The binder covers a patch of charged loops and short stretches of helix and strand on a histidine phosphatase family protein from an unclassified Amycolatopsis. Arginines and acidic residues are plentiful there, interspersed with proline and aromatic rings.

The target sequence, which may be one domain of the protein, is: MDQTRLLLVLRHAKSAWPEGVDDHERPLGPRGLKDAPKAGRWLREHGYLPERVRCSTARRARETWQLVSGEFEQQPPVEYDDELYGGDYLDIARRTPDDVTRLALVGHEPSVSEVTFQLAGRTAIDAFPTGAVAVFEVAESWARLDRAQLTAFFRPRDLPGN

The starting design, a 65-residue minibinder that meets the target with its second and third helices, is: MTLAEAIADFRESFERIYGPGRTASRAEARRELFEFRRYVRRQYGATQRELDRIEDEVEEIFAAR

In silico complex, binder last:
Amino acid sequence: MDQTRLLLVLRHAKSAWPEGVDDHERPLGPRGLKDAPKAGRWLREHGYLPERVRCSTARRARETWQLVSGEFEQQPPVEYDDELYGGDYLDIARRTPDDVTRLALVGHEPSVSEVTFQLAGRTAIDAFPTGAVAVFEVAESWARLDRAQLTAFFRPRDLPGN
Amino acid sequence: MTLAEAIADFRESFERIYGPGRTASRAEARRELFEFRRYVRRQYGATQRELDRIEDEVEEIFAAR
Repeated sequence: MDQTRLLLVLRHAKSAWPEGVDDHERPLGPRGLKDAPKAGRWLREHGYLPERVRCSTARRARETWQLVSGEFEQQPPVEYDDELYGGDYLDIARRTPDDVTRLALVGHEPSVSEVTFQLAGRTAIDAFPTGAVAVFEVAESWARLDRAQLTAFFRPRDLPGN
Repeated sequence: MTLAEAIADFRESFERIYGPGRTASRAEARRELFEFRRYVRRQYGATQRELDRIEDEVEEIFAAR
């Protein structure tokens, strides 16, 4: 019996542009603060609850994940990893131990689109906006991950505003 | 050609094709934005700040539609 693995790829929510702030330390802006909980509610409502999270160390990504996971009843372990600030997300996913069945990566464009295109093809999505989440069904081990079906895609604009 | 010149050329062409009064799809525009940001990262070493800035400028063009 095959065990289905899930890969969730989340782009950080909309950030602010304060003067004199290093890019790594840019915070979420008002839109991002409003949108990030929507992603968290969507994940909870659909049962897309990761058991392991790798999150960029950039402030906007850390803040996004804090707001997303704040909608969960239990908080999964999170590892903050500089490699998600511009690195190769497919390579990161491939290093995941096979006993992990639901992995989330929290990061940035263009990396979130690149991994989506690598896994599901160039026509899988038109865009990866801030605050969006892609969900992939992974049929093989993480180490041999090459293709995966995009089974769901959340955009903040797809939910009614509160 | 410098990064700044490449961005200016892209923005001018982008507005001509996708700006006010145009019917070209947002999906096509976003795919072009993705390719351009990937190109400038590869060819010019564009920083994450510069890549994010390019996207925000494009969103301003759409807001004018």

All structures and binding effects described here come from calculation, not experiment.

The first mutant carries F34N. Binder F34, on helix 2, rests against target P110, S113, E114 and F117. The mutant is predicted to be a far weaker binder than the starting design, and it cannot be placed reliably on the target. A small, polar amide probably cannot cover this helical surface as the phenyl ring does, and F34 stays.

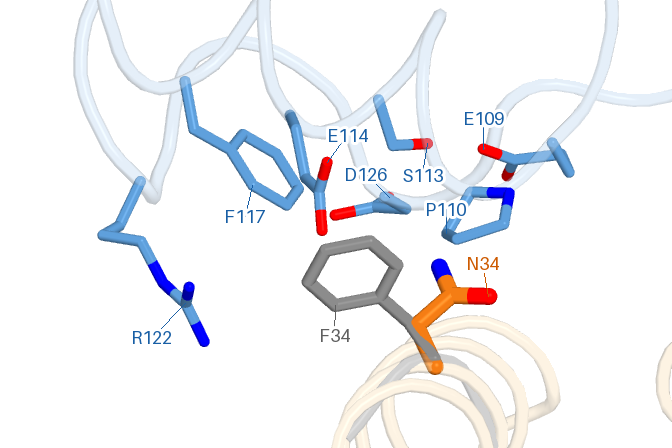
F34N laid onto the earlier pose near target P110, S113, E114 and F117, with the old side chain gray, the new one orange and target residues blue. Only one of the repeated predictions is pictured each time, with dashes for its possible hydrogen bonds; the discussion ignores those that don't recur across predictions.

D52K reverses a charge on helix 3, where binder D52 forms salt bridges with target R26 and R60, touches W17 and lies near the like-charged D23. Our calculations indicate that the mutation strongly disfavors complex formation, and no dependable binding mode emerges. Repulsion between the lysine and the two arginines is the likely cause.

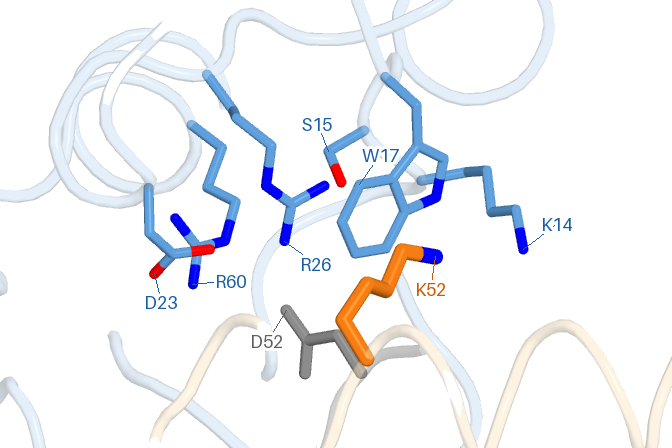
D52K laid onto the earlier pose, with target W17, D23, R26 and R60.

D52V removes the same carboxylate, while the accompanying E55K replaces the binder glutamate that pairs with target R11. The model says that together they greatly weaken the interface, leaving the binder's position uncertain. Losing two acids and adding a base plausibly suits these target arginines poorly, though the share of each mutation is unknown.

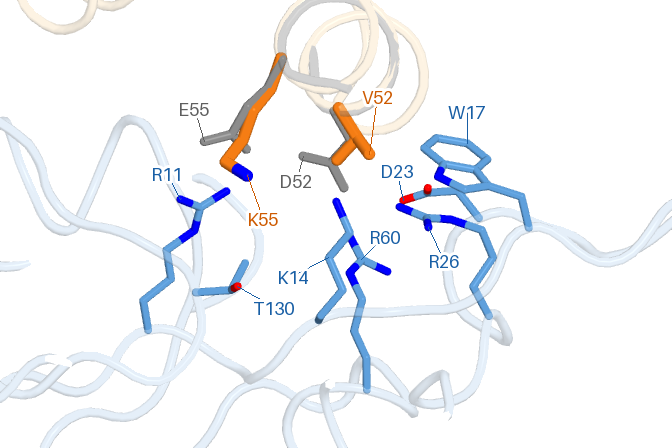
D52V and E55K laid onto the earlier pose, with target R11, W17, R26 and R60.

Q48M and D56V make two polar positions on helix 3 hydrophobic. Binder Q48 lies against target Y85 and H108 and hydrogen-bonds to the E109 backbone, while binder D56 pairs with target K14 and both touches and hydrogen-bonds to W17. This mutant is expected to bind much less well than the best design so far, and has no well-defined pose. Neither new side chain can reproduce those polar bonds, so either could be responsible.

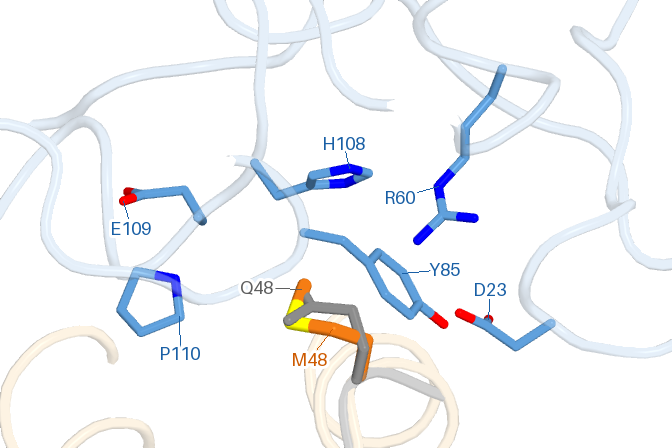
Q48M laid onto the earlier pose, with target Y85, H108 and E109.

F34M puts a flexible hydrophobic chain in place of the binder ring that covers target P110, S113, E114 and F117. By our calculations it strongly disfavors the complex, and its contacts cannot be assigned. Taken with F34N, this suggests that the site needs the breadth or rigidity of a ring as well as hydrophobicity.

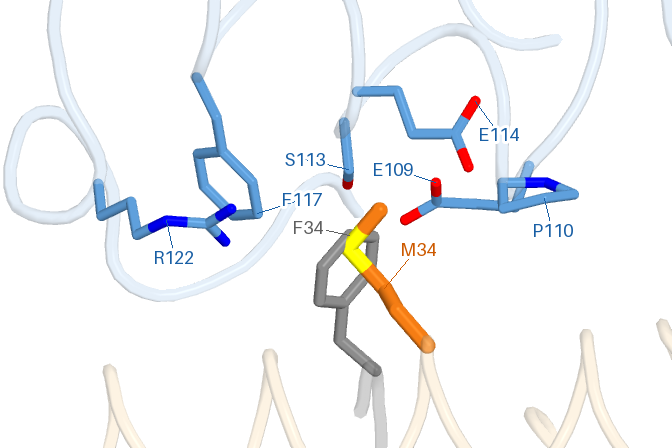
F34M beside target P110, S113, E114 and F117.

Q48I replaces the binder amide beside target Y85, H108 and E109, and D52E, made with it, lengthens the acid held by target R26 and R60. The modelled interface is much weaker, with no trustworthy arrangement of the two chains. Isoleucine cannot make the side-chain hydrogen bond, and the extra methylene may misplace the carboxylate, but the two effects cannot be separated.

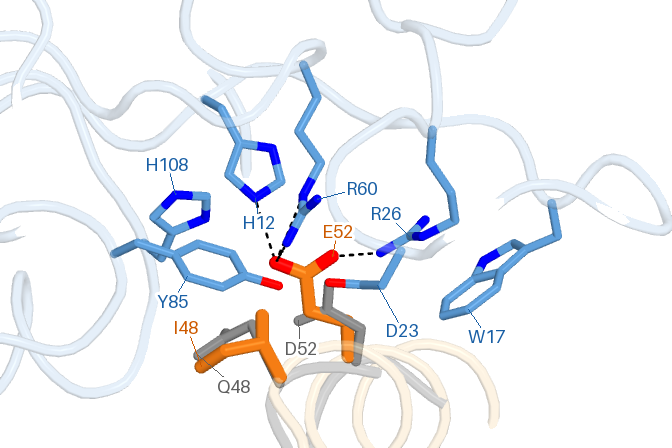
Q48I and D52E with target R26, R60, Y85 and H108.

E28S and E32S remove two helix 2 glutamates, neither in sustained contact with the target. The result is a weaker predicted binder whose placement is unresolved. Contacts do not explain this, although serine favors helices less than glutamate does. The starting design remains the best design so far.

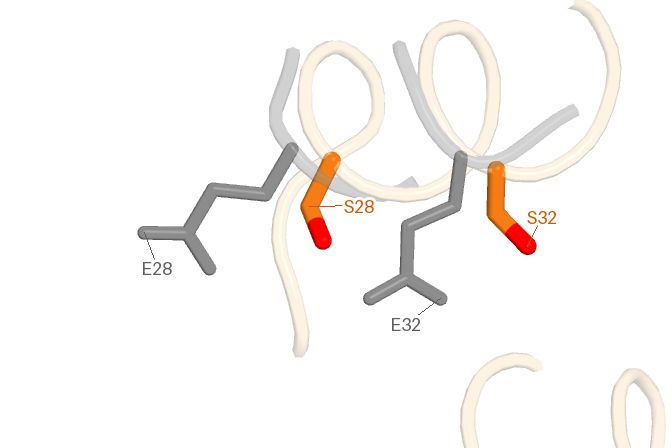
E28S and E32S, with no target residue close enough to draw.

R30Y exchanges a helix 2 arginine that leans on target A127 for an aromatic residue. Our calculations indicate that it strongly favors complex formation. Y30 also leans on A127, and further along the helix binder R38 now packs against target E114 while binder R41 gains a salt bridge to it. The ring may cover the small, nonpolar alanine better and help seat the whole helix. R30Y is carried forward.

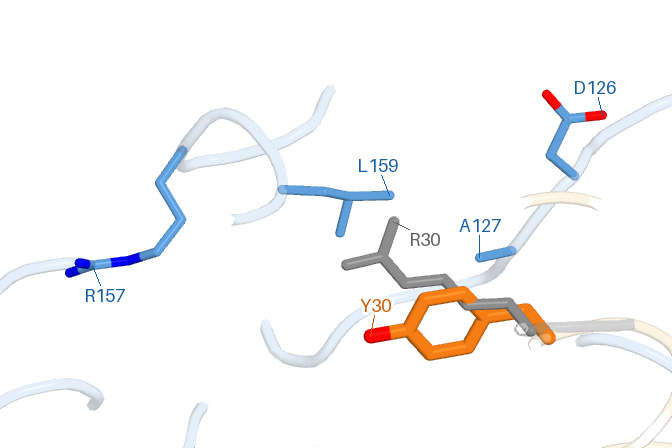
R30Y with target D126, A127, R157 and L159.

Q48D, made on the Y30 design, shortens and charges the binder residue that contacts target Y85, H108 and the E109 backbone. The model says it greatly weakens the interface and offers no reliable pose. Aspartate may fall short of the backbone, lacks the amide's hydrogen-bond donor, and would bring negative charge near target E109.

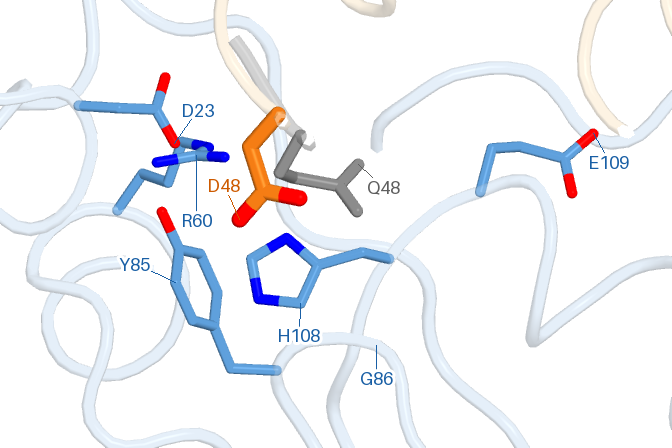
Q48D laid onto the earlier pose, with target Y85, H108 and E109.

R38G and R41Y replace both helix 2 arginines that pair with target E114. Binder R38 also packs against target P110 and E114, near the like-charged R122. The double mutant is predicted to bind far more weakly than the best design so far, in no clear orientation. The lost salt bridges probably matter, and glycine may also loosen the helix.

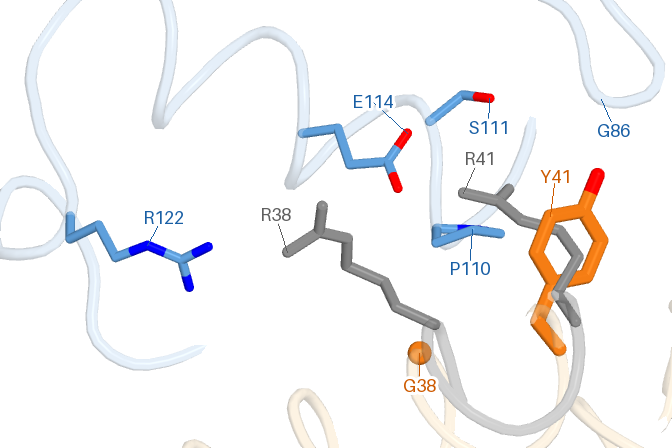
R38G and R41Y with target P110, E114 and R122.

R41S changes just one of the binder arginines bridging to target E114. In our calculations it strongly disfavors association. S41 makes no lasting contact, and binder R38 loses both its packing and its salt bridge with E114. The two arginines thus appear to act together, with R41 helping to hold its neighbor in place.

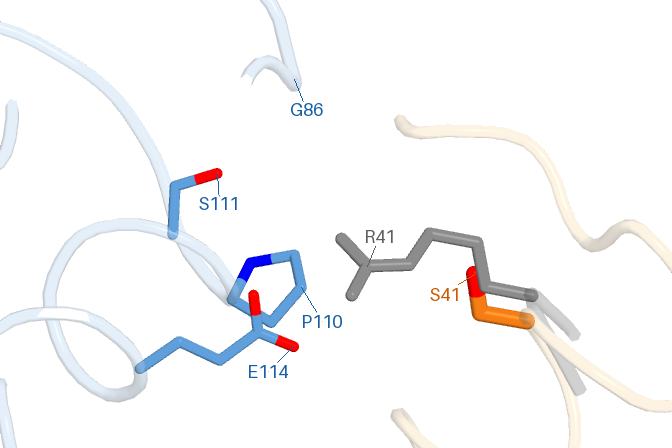
R41S with target G86, P110, S111 and E114.

R53A trims a helix 3 arginine that lies against target W17. According to the model, the interface is greatly weakened. A53 still touches W17, but the salt bridge from binder R41 to target E114 disappears. A methyl group presumably covers less of the indole than the long arginine does, which may shift the binder enough to affect helix 2.

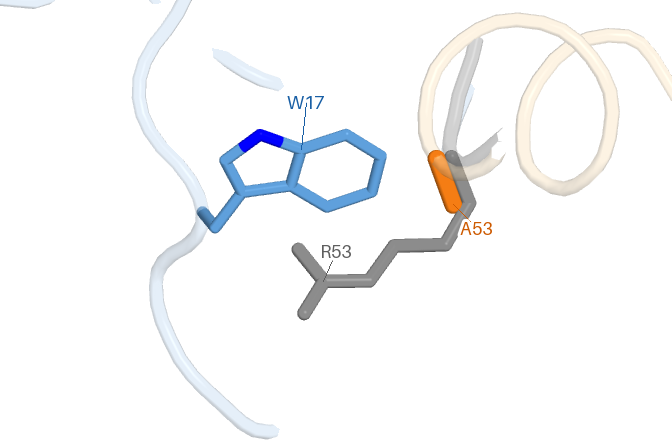
R53A beside target W17.

R26E reverses the charge of the binder's own R26, on helix 2, which hydrogen-bonds to the backbone of target P160 and touches N162. Predicted binding is comparable to that of the best design so far. E26 has no persistent partner, so these contacts with the end of the target chain seem dispensable. The mutation is not kept.

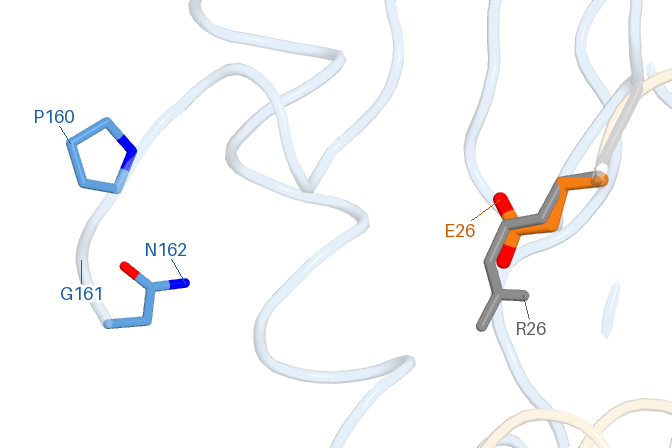
Binder R26E with target P160, G161 and N162.

R41D places an acid at the binder position that pairs with target E114. Our calculations indicate that it strongly disfavors complex formation, with no credible docked structure. As with serine, the salt bridge is no longer possible, and repulsion from E114 may add to the cost.

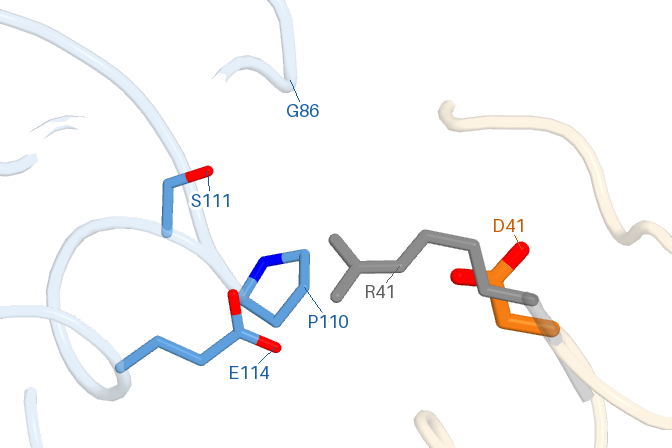
R41D with target P110, S111 and E114.

E50D and L51F alter neighbors on helix 3, where E50 has no regular target contact and L51 rests on target P110. The model says the pair strengthens the interface. D50 remains unengaged, F51 rests on P110, and binder R37 gains packing against target E109. Aromatic rings often sit well on proline, making L51F a plausible contributor, but neither mutation is tested alone. Both are carried forward.

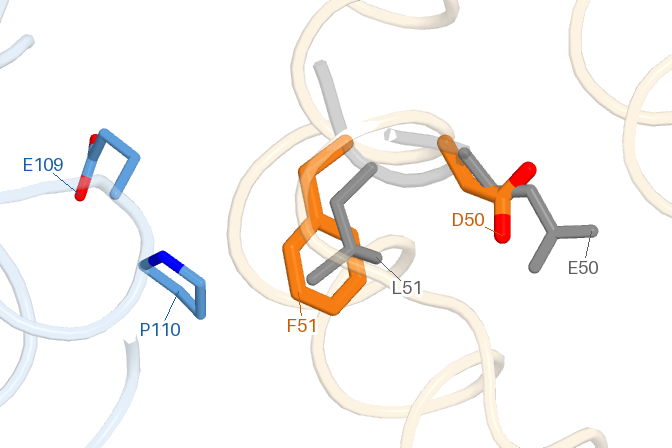
E50D and L51F with target E109 and P110.

R49H and D56V change two helix 3 residues around target W17. Binder R49 lies against target W17 and D23 and hydrogen-bonds to the V21 backbone, close to the positive target R26, while binder D56 bonds to target K14 and W17. The mutant is a far weaker predicted binder and cannot be positioned with confidence. Both mutants containing D56V fare badly, which points to the lost aspartate without proving it the cause.

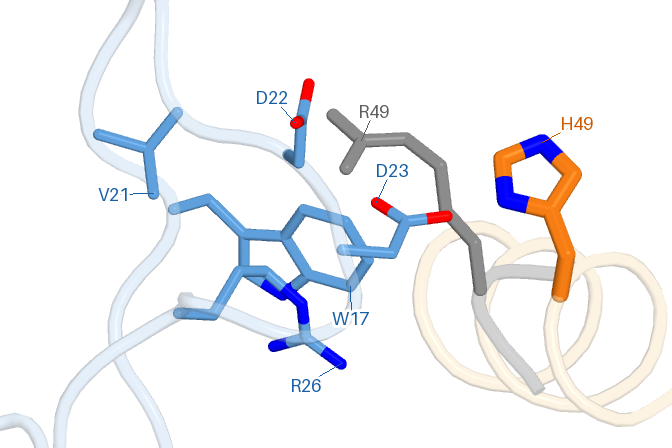
R49H with target W17, V21, D23 and R26.

Q48F substitutes a ring for the binder amide that meets target Y85, H108 and the E109 backbone. The calculations show it strongly disfavoring the complex. F48 keeps the packing on Y85 and H108 but not the hydrogen bond. Binder R49 gains a backbone hydrogen bond to target D23, while binder D52 loses its salt bridge to target R60. Packing apparently cannot replace the amide's bond, and the added bulk may displace helix 3.

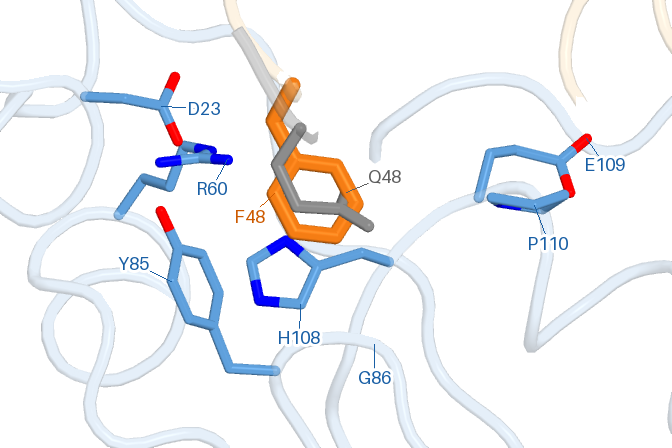
Q48F with target D23, R60, Y85, H108 and E109.

R49Y replaces the binder arginine that touches target W17 and D23 and bonds to the V21 backbone. The model says the interface is about as strong as before. Y49 keeps the contacts with W17 and D23, and loss of the hydrogen bond may be offset by removing a positive charge near target R26. R49 is retained.

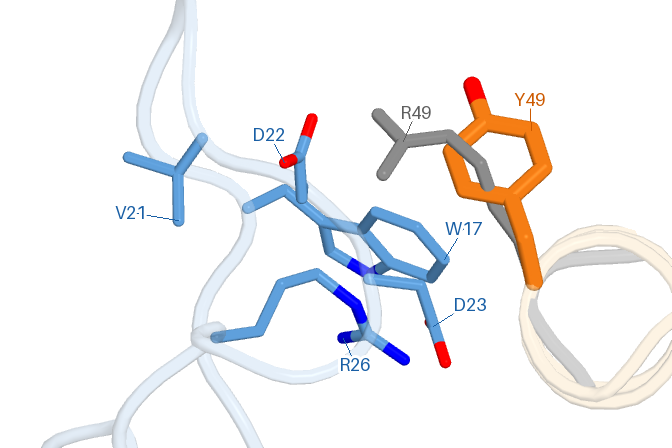
R49Y with target W17, V21, D23 and R26.

F14Q puts a polar residue on helix 1, in place of a phenylalanine that does not consistently reach the target. The mutant is predicted to bind more strongly than the best design so far. Q14 does not engage the target either, though binder R26 gains packing against target L159. The contacts offer no direct explanation, and a small adjustment among the helices is one possibility. F14Q is kept.

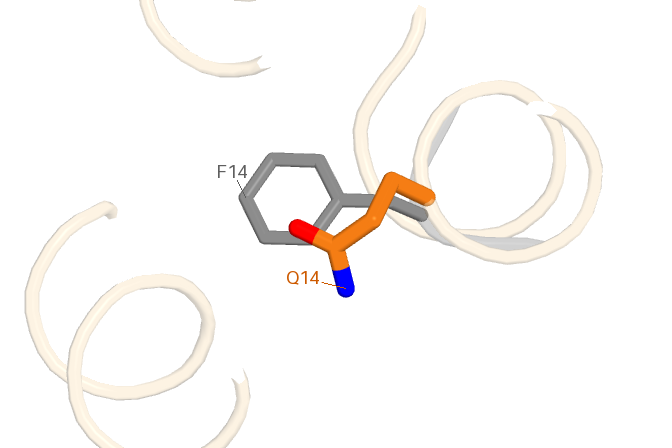
F14Q, with no target residue close enough to draw.

The best design overall combines F14Q, R30Y, E50D and L51F. It is predicted to bind far better than the starting design, and its interface is modelled with confidence.

Its sequence is: MTLAEAIADFRESQERIYGPGRTASRAEAYRELFEFRRYVRRQYGATQRDFDRIEDEVEEIFAAR

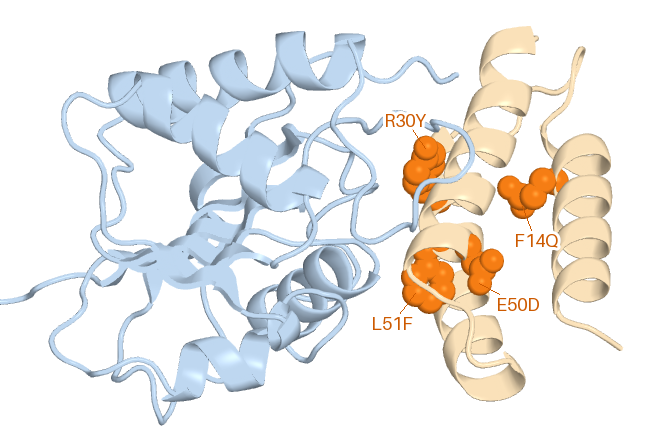
The final complex, with the target pale blue, the binder pale orange and the side chains that differ from the start as orange spheres.

Against this target, the predictions favor a helix 2 that combines rings with positive charge: tyrosine at binder position 30 over target A127, phenylalanine at 34 against target P110, S113, E114 and F117, and arginines at 38 and 41 converging on target E114. On helix 3 they favor glutamine at 48 to reach the target E109 backbone, and a long side chain such as arginine at 53 against target W17. They also favor acids facing the target's bases, with binder D52 meeting target R11, R26 and R60, binder E55 meeting R11, and binder D56 meeting K14. Support for E55 and D56, as for phenylalanine at 51 over target P110, comes only from paired mutations.

The predictions tolerate glutamate at binder position 26 and tyrosine at 49, and they respond to positions outside the interface, preferring glutamine to phenylalanine at 14 and the glutamates at 28 and 32 to a pair of serines. They argue against giving up the ring at 34, replacing the amide at 48 with an acid or a hydrophobic group, shortening the arginines at 41 or 53, and bringing positive charge to position 52.